Nanobody variants against an HNH endonuclease domain protein

A glutamate on a loop of the target, an HNH endonuclease domain protein, meets the nanobody's CDR2 with both its charged side chain and its backbone. All structures and binding outcomes here are computed predictions, not measurements.

Target sequence: MVRKTLNTSRWKRLRNYVMARDGYRCQESLRYGQSVPAEMVHHIYPVREYPELEFVAWNLVALSNYQHNKMHNRNTDEITKKGKEWQKRKKREFEKFYSTPPLKN

Starting binder: EVQLVESGGGLVQPGGSLRLSCAASGFTLSDNIMSWVRQAPGKGLEWIGRINGGGRTLYNPSLESLVTISRDNSKNTLYLQMNSLRAEDTATYYCARPDLTPIFLTPGPHFDVWGQGTTVTVSS

This is the structural model for those sequences.
């Protein structure tokens, strides 16, 4: 209970940070020259596979709902080519995260 | 009480193999990401790899060819298999449970539960 409440507050802070970082615009739509409002924050490397990346800012990108729906195949729940392209764009950050000496909490 | 206890360390010759064990109590390994971390004498901590709840592994690229992480859920035990050992693999090896509490702008993985470690010495 207490842990869930703390994570909710920290998530909102992080979400607000990411929305501001991305100018409140869908970052995928901007790639096509279209300025569309962001409606949510998407996990580039999925939380089910990478729970340790759930609250990591480089793993988050602001998207419209329309573009977010194109990141996974709704029939198979597999990441699409479009979703994988975002993973490629963040490959350097992904590798750096796991090469960074661990922090003892 | 949550505990992690490593075992299986010792003296091994160069080129040899060794399997380390990490027995967990007070929580279920398969509900967690679990990592192996090592610290060579006089050096900092080095992340080896992790296994997630679904059994999928991810390794430090520099060690990927030398190590395999596995888990036996019936024994609530994590394993690290190491092959083709070299002198530079001499270290204290720890299993650790990641701390998933958000740290704003964290540069890398962090852990809240650690074992006491098991020492591996690679020497002729």

Numbering is sequential along each chain, not an antibody scheme. The glutamate is target Glu49. The rest of the site includes neighbouring Pro51 and Glu52, a helix running through Arg10 and Tyr17, and an aromatic patch at Phe97 and Tyr98 that leads into the target's tail. Every change is in the binder, and each mutant is made from and compared with the best design so far.

N52F replaces CDR2 Asn52, which hydrogen bonds to the backbone of target Glu49. The change weakens predicted binding. No reliable pose emerges, but a phenyl ring cannot make that bond and may be too bulky here.

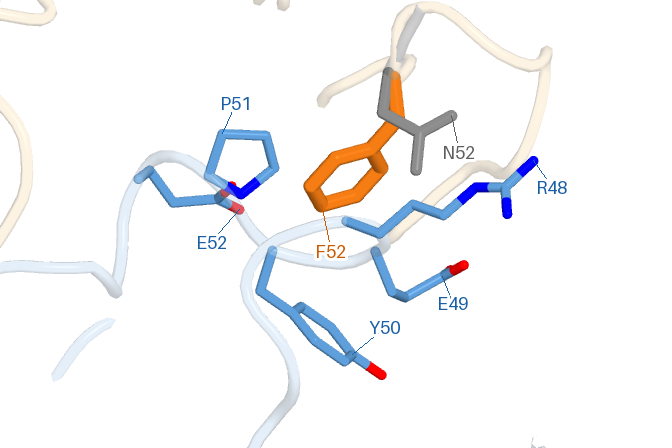
N52F laid onto the earlier pose beside target Arg48 to Glu52, with the old side chain gray, the new one orange and target residues blue. Here and below, any dashes link polar atoms that lie close in one sampled model; a bond that most other predictions lack is treated as absent in the text.

G108L adds a side chain at CDR3 Gly108, which only grazes target Phe97 and Thr100. If it is applied, binding is expected to go down. The binder's placement becomes uncertain; leucine may fit poorly where the loop passes close to the target.

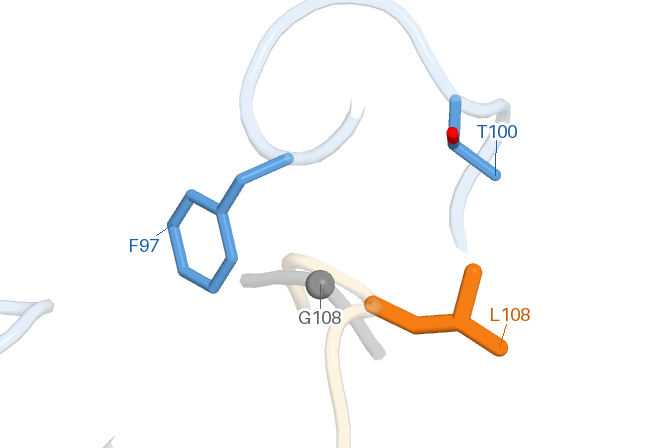
G108L beside target Phe97 and Thr100.

D99T and L100N alter CDR3, where Asp99 has no lasting target contact and Leu100 rests against target Pro51 and Glu52. With both, the modelled complex is about as stable as before, and the pair is not kept. Neither new residue holds a contact, and binder Arg50 loses its salt bridge and Asn52 its hydrogen bond. Extra packing by binder Phe104 and Leu105 on the target's Arg10 helix may compensate.

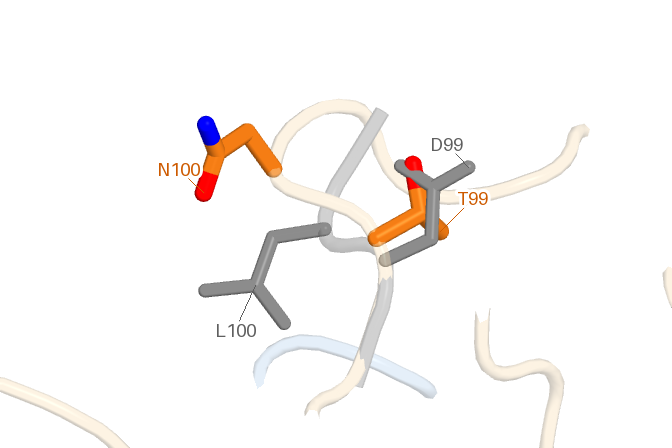
L100N and D99T, with the old binder laid onto the new pose and no target residue near enough to draw.

R50I, L58M and G108Y come together. CDR2 Arg50 bonds to the backbone of target Glu49 and forms a salt bridge with Glu52, CDR2 Leu58 lies against target Phe94 and Tyr98, and binder Gly108 skims target Phe97. The set lowers predicted affinity and leaves no dependable pose. Losing arginine's polar contacts is a plausible cause, though the changes are not separated.

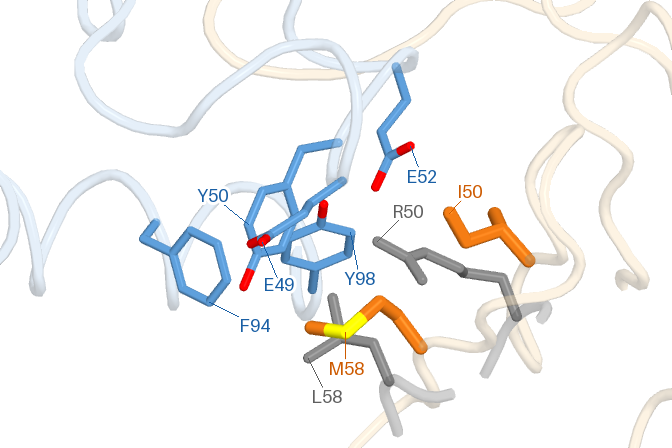
L58M and R50I among target Glu49, Tyr50, Glu52, Phe94 and Tyr98.

G108W and F111M replace the lightly touching glycine and CDR3 Phe111, which sits against target Pro102 and shares a backbone hydrogen bond with target Asn105. The computed verdict is detrimental. The new contacts are uncertain, but tryptophan may crowd the target, and methionine may cover its proline less well than a ring.

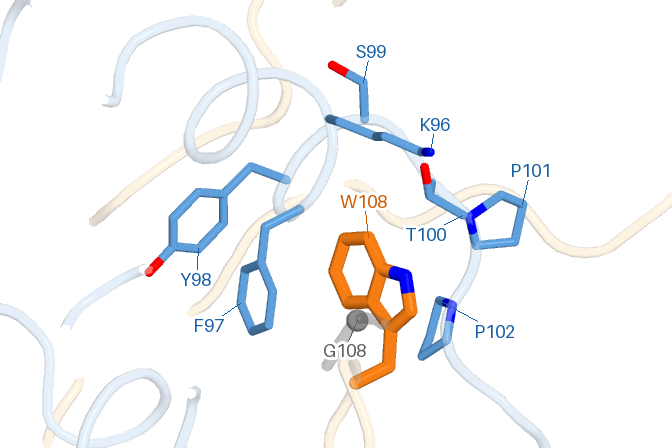
G108W alongside target Lys96 to Pro102.

R56Y, D99H and L100M span two loops. CDR2 Arg56 forms a salt bridge with target Glu49, binder Asp99 has no steady partner, and binder Leu100 touches target Pro51 and Glu52. The combination weakens modelled binding. Without a trustworthy pose, the loss of charge opposite the glutamate is only one candidate explanation.

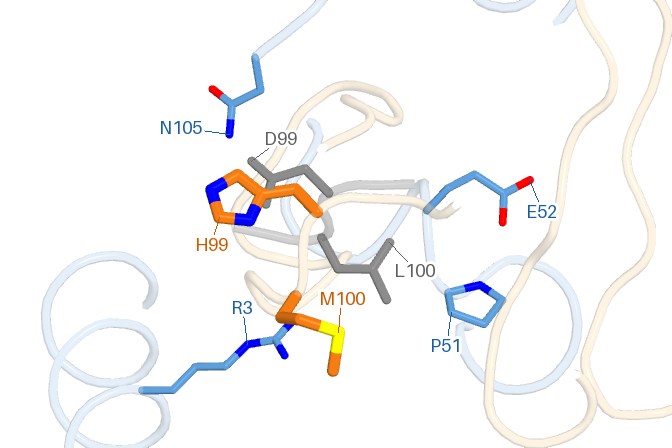
L100M and D99H laid onto the earlier pose, with target Arg3, Pro51, Glu52 and Asn105.

R56K, L58K and P102V replace the arginine paired with target Glu49, the leucine on target Phe94 and Tyr98, and CDR3 Pro102, which nestles against target Arg10 and Phe55. With these applied, predicted binding goes down, and no clear arrangement emerges. Lysine preserves the charge at 56, but at 58 it brings charge to an aromatic surface, which may contribute.

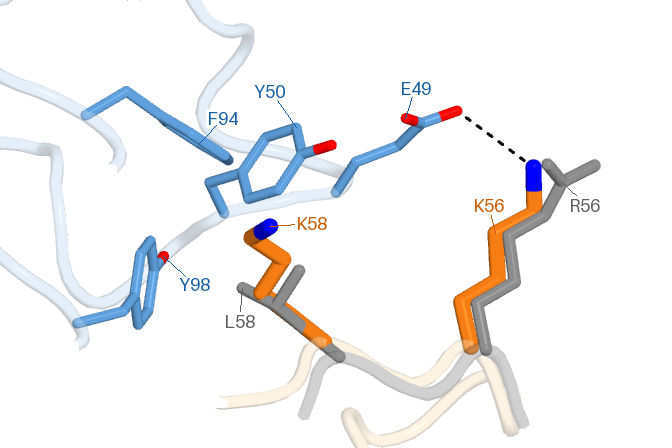
L58K and R56K near target Glu49, Tyr50, Phe94 and Tyr98.

P102N, T106L and P109F all fall in CDR3. Binder Pro102 meets target Arg10 and Phe55, Thr106 brushes target Val56 and Phe97, and Pro109 touches target Phe97 while pairing backbones with Leu103. Assuming the binder acquires all three, the predicted complex is more stable, making this the best design so far. Phe109 keeps the backbone bond and reaches target Glu52, Phe97 and Tyr98. The binder backbone at 100 to 102 now hydrogen bonds to target Arg10, while Leu106 makes little contact. Broader aromatic packing is a likely contributor, although no mutant isolates it.

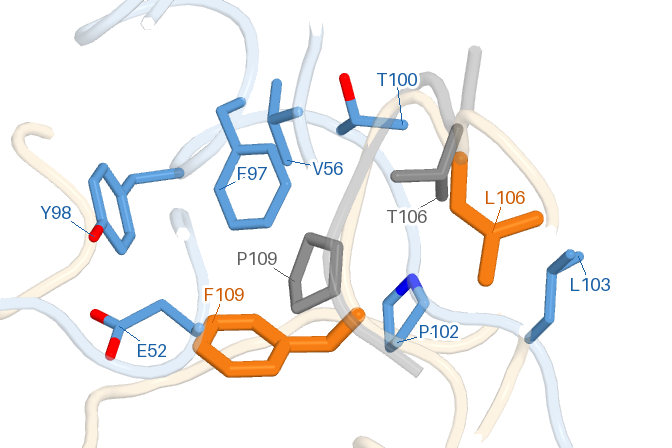
P109F and T106L with target Glu52, Val56, Phe97, Tyr98 and Leu103.

T101Y and P107D replace CDR3 Thr101, whose backbone bonds to target Arg10, and Pro107, which leans on target Thr100. The pair weakens predicted affinity. Tyr101 retains the backbone bond, and Asp107 gains a hydrogen bond to target Trp58 and a salt bridge with target Lys96. These contacts do not explain the decline; losing proline's rigidity might.

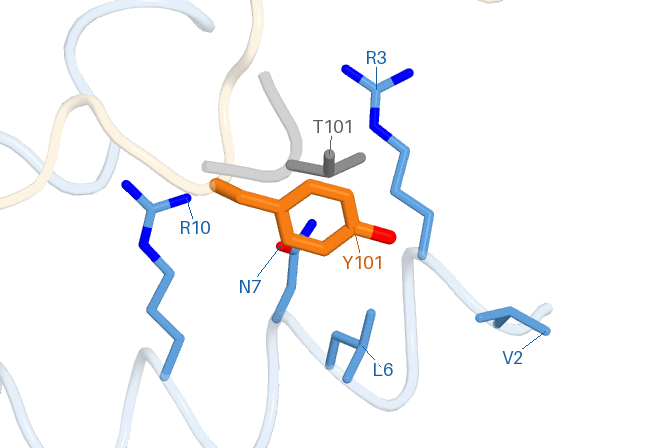
T101Y near target Val2, Arg3, Leu6, Asn7 and Arg10.

R50W removes the CDR2 arginine that links the target's Glu49 backbone and Glu52 side chain. The prediction is strongly detrimental, with no credible pose. Tryptophan is bulky and neutral, so this acidic patch probably favors arginine's charge and slender reach.

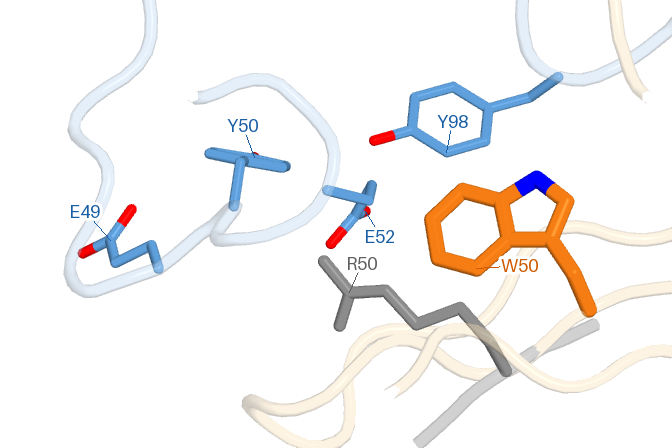
R50W among target Glu49, Tyr50, Glu52 and Tyr98.

L105F, F109Y and H110Y are CDR3 changes. Leu105 now only grazes target Ala57, Phe109 lies against target Glu52, Phe97 and Tyr98, and His110 touches target Leu103 and hydrogen bonds to Asn105. Together they weaken computed binding and leave the pose unresolved. An added hydroxyl at 109 could be awkward to bury, but either other change could be responsible.

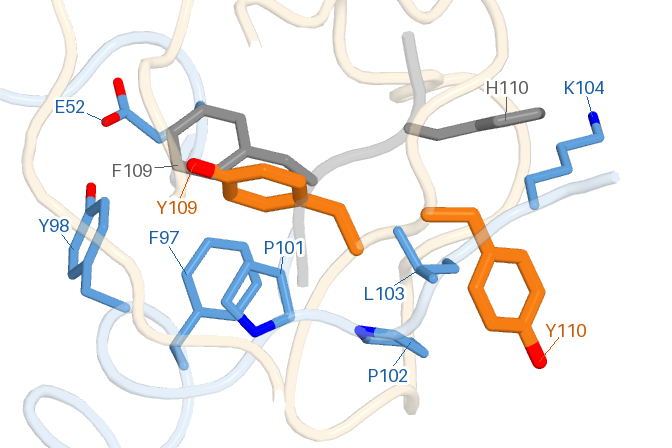
F109Y and H110Y with target Glu52, Phe97, Tyr98 and Pro101 to Lys104.

I33R, N102D and L105F replace CDR1 Ile33, seated on target Pro51 and Glu52, binder Asn102, whose backbone bonds to target Arg10, and binder Leu105, just reaching target Ala57. If they are applied, binding is expected to fall sharply. The binder cannot be placed reliably. Arginine may suit the snug contact at 33 poorly despite the nearby glutamate, though its share of the loss is unknown.

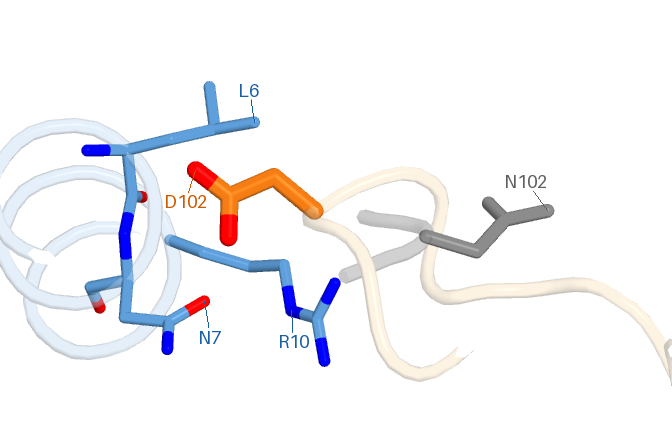
N102D laid onto the earlier pose, near target Leu6, Asn7 and Arg10.

G53Q and L106T replace CDR2 Gly53, which has no steady target contact, and CDR3 Leu106, which scarcely meets target Phe97. With both, the modelled complex is more stable, and they are carried forward. Gln53 brushes target Pro51, and the restored Thr106 holds no contact. Binder Gly108 gains a backbone hydrogen bond with target Phe97, so the benefit may come indirectly from how CDR3 settles.

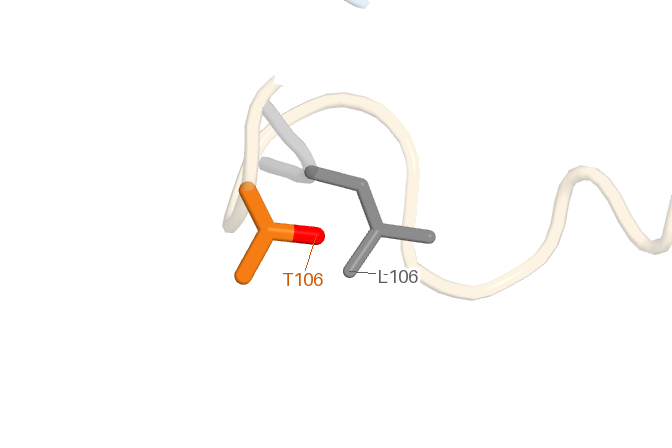
L106T, with no target residue close enough to draw.

N52F is applied to this updated design, where binder Asn52 touches target Pro51 as well as bonding to the Glu49 backbone. It greatly weakens predicted affinity, and again no firm pose results. Losses in both backgrounds suggest that a small polar side chain suits this spot.

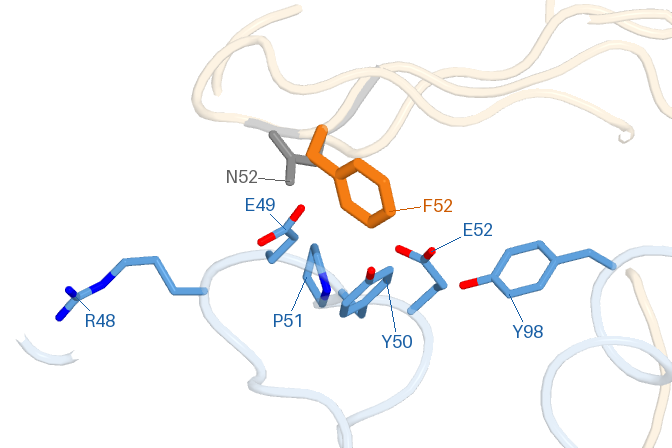
N52F laid onto the earlier pose, beside target Arg48 to Glu52 and Tyr98.

I33L and G108V replace the CDR1 isoleucine on target Pro51 and Glu52 and the CDR3 glycine bonded to the backbone of target Phe97. The computed verdict is beneficial, and this becomes the best design so far. Leu33 keeps the same partners, while Val108 trades the backbone bond for packing against target Thr100 and Leu103. Compact valine may fit where leucine and the aromatics do not, but those were tried in a different CDR3 background, and I33L may share the credit.

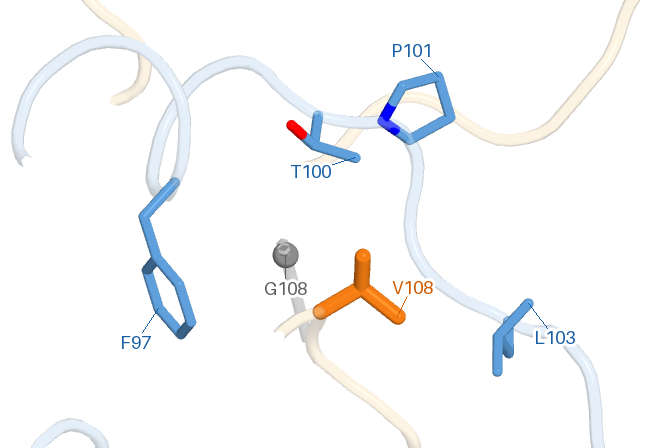
G108V with target Phe97, Thr100, Pro101 and Leu103.

N102P returns proline to CDR3 in place of Asn102, by now in only faint contact with target Arg10. The change improves predicted binding and is kept. Binder Pro102 fits against target Arg10 and Phe55, and binder Phe104 regains target Arg13 and Leu14, although Thr101 exchanges its bond to target Arg10 for packing. Proline probably braces the loop against the helix, which suggests that the earlier mutant containing P102N gained through its other changes.

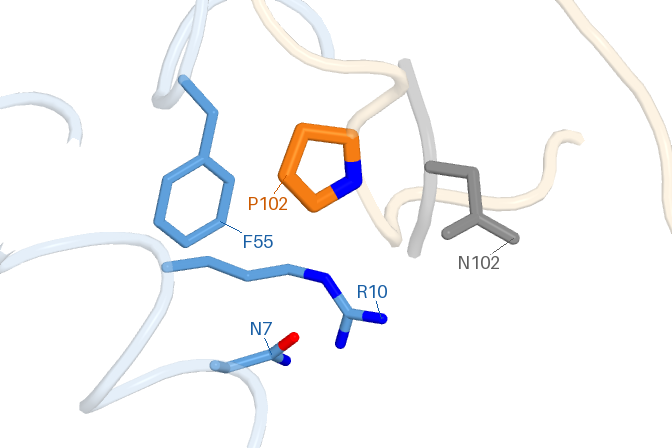
N102P beside target Asn7, Arg10 and Phe55.

N52Q and F104E replace the CDR2 asparagine bonded to the target's Glu49 backbone and CDR3 Phe104, which lies across target Arg13, Leu14 and Tyr17. Assuming the binder acquires both, the predicted complex is far less stable. Gln52 bonds to the backbone of target Arg48 instead, and binder Arg56 loses its salt bridge with target Glu49. Glu104 touches target Leu14 and pairs backbones with Ala57, but leaves Arg13 and Tyr17. Both a shifted CDR2 network and lost aromatic packing could contribute.

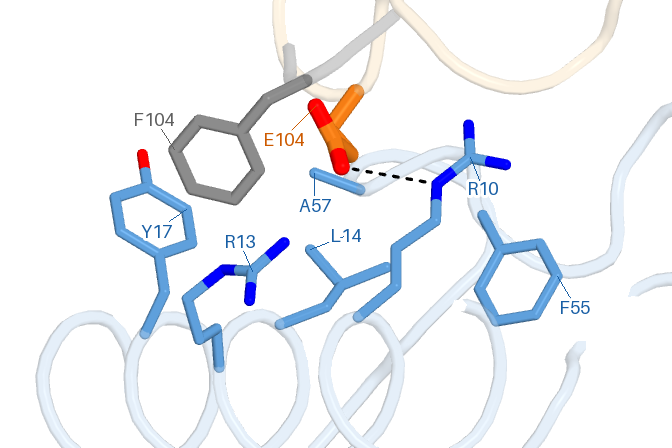
F104E among target Arg10, Arg13, Leu14, Tyr17, Phe55 and Ala57.

The best design overall is the one produced by N102P. It differs from the start by I33L, G53Q, G108V and P109F, has a confidently modelled interface, and is predicted to bind far better.

Final binder: EVQLVESGGGLVQPGGSLRLSCAASGFTLSDNLMSWVRQAPGKGLEWIGRINQGGRTLYNPSLESLVTISRDNSKNTLYLQMNSLRAEDTATYYCARPDLTPIFLTPVFHFDVWGQGTTVTVSS

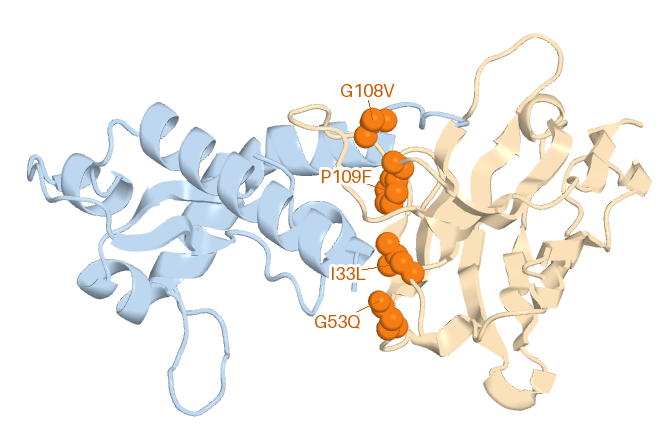
The whole final complex, with the target pale blue, the binder pale orange and side chains that differ from the start as orange spheres.

Around target Glu49 and Glu52, the predictions favor a polar, positively charged CDR2: arginine at 50, asparagine at 52 and, on less direct evidence, arginine at 56. Binder Leu33 and Leu100 pack alongside. On the target's Arg10 helix they favor proline at binder position 102, supported by a single change, with hydrophobic Phe104 and Leu105 reaching target Tyr17.

For the target's aromatic patch and tail, the predictions favor nonpolar cover: phenylalanine at binder position 109 and compact valine at 108, each introduced with other changes, backed by Leu58, Pro107, Phe111 and framework Leu45, Trp47 and Trp114. The clearest things to avoid in the binder are tryptophan at 50, phenylalanine at 52 and leucine at 108. Combined changes also argue against aromatics at 108 and against charge at packing positions 33, 58, 104 and 107, even when the model offers a new salt bridge in return.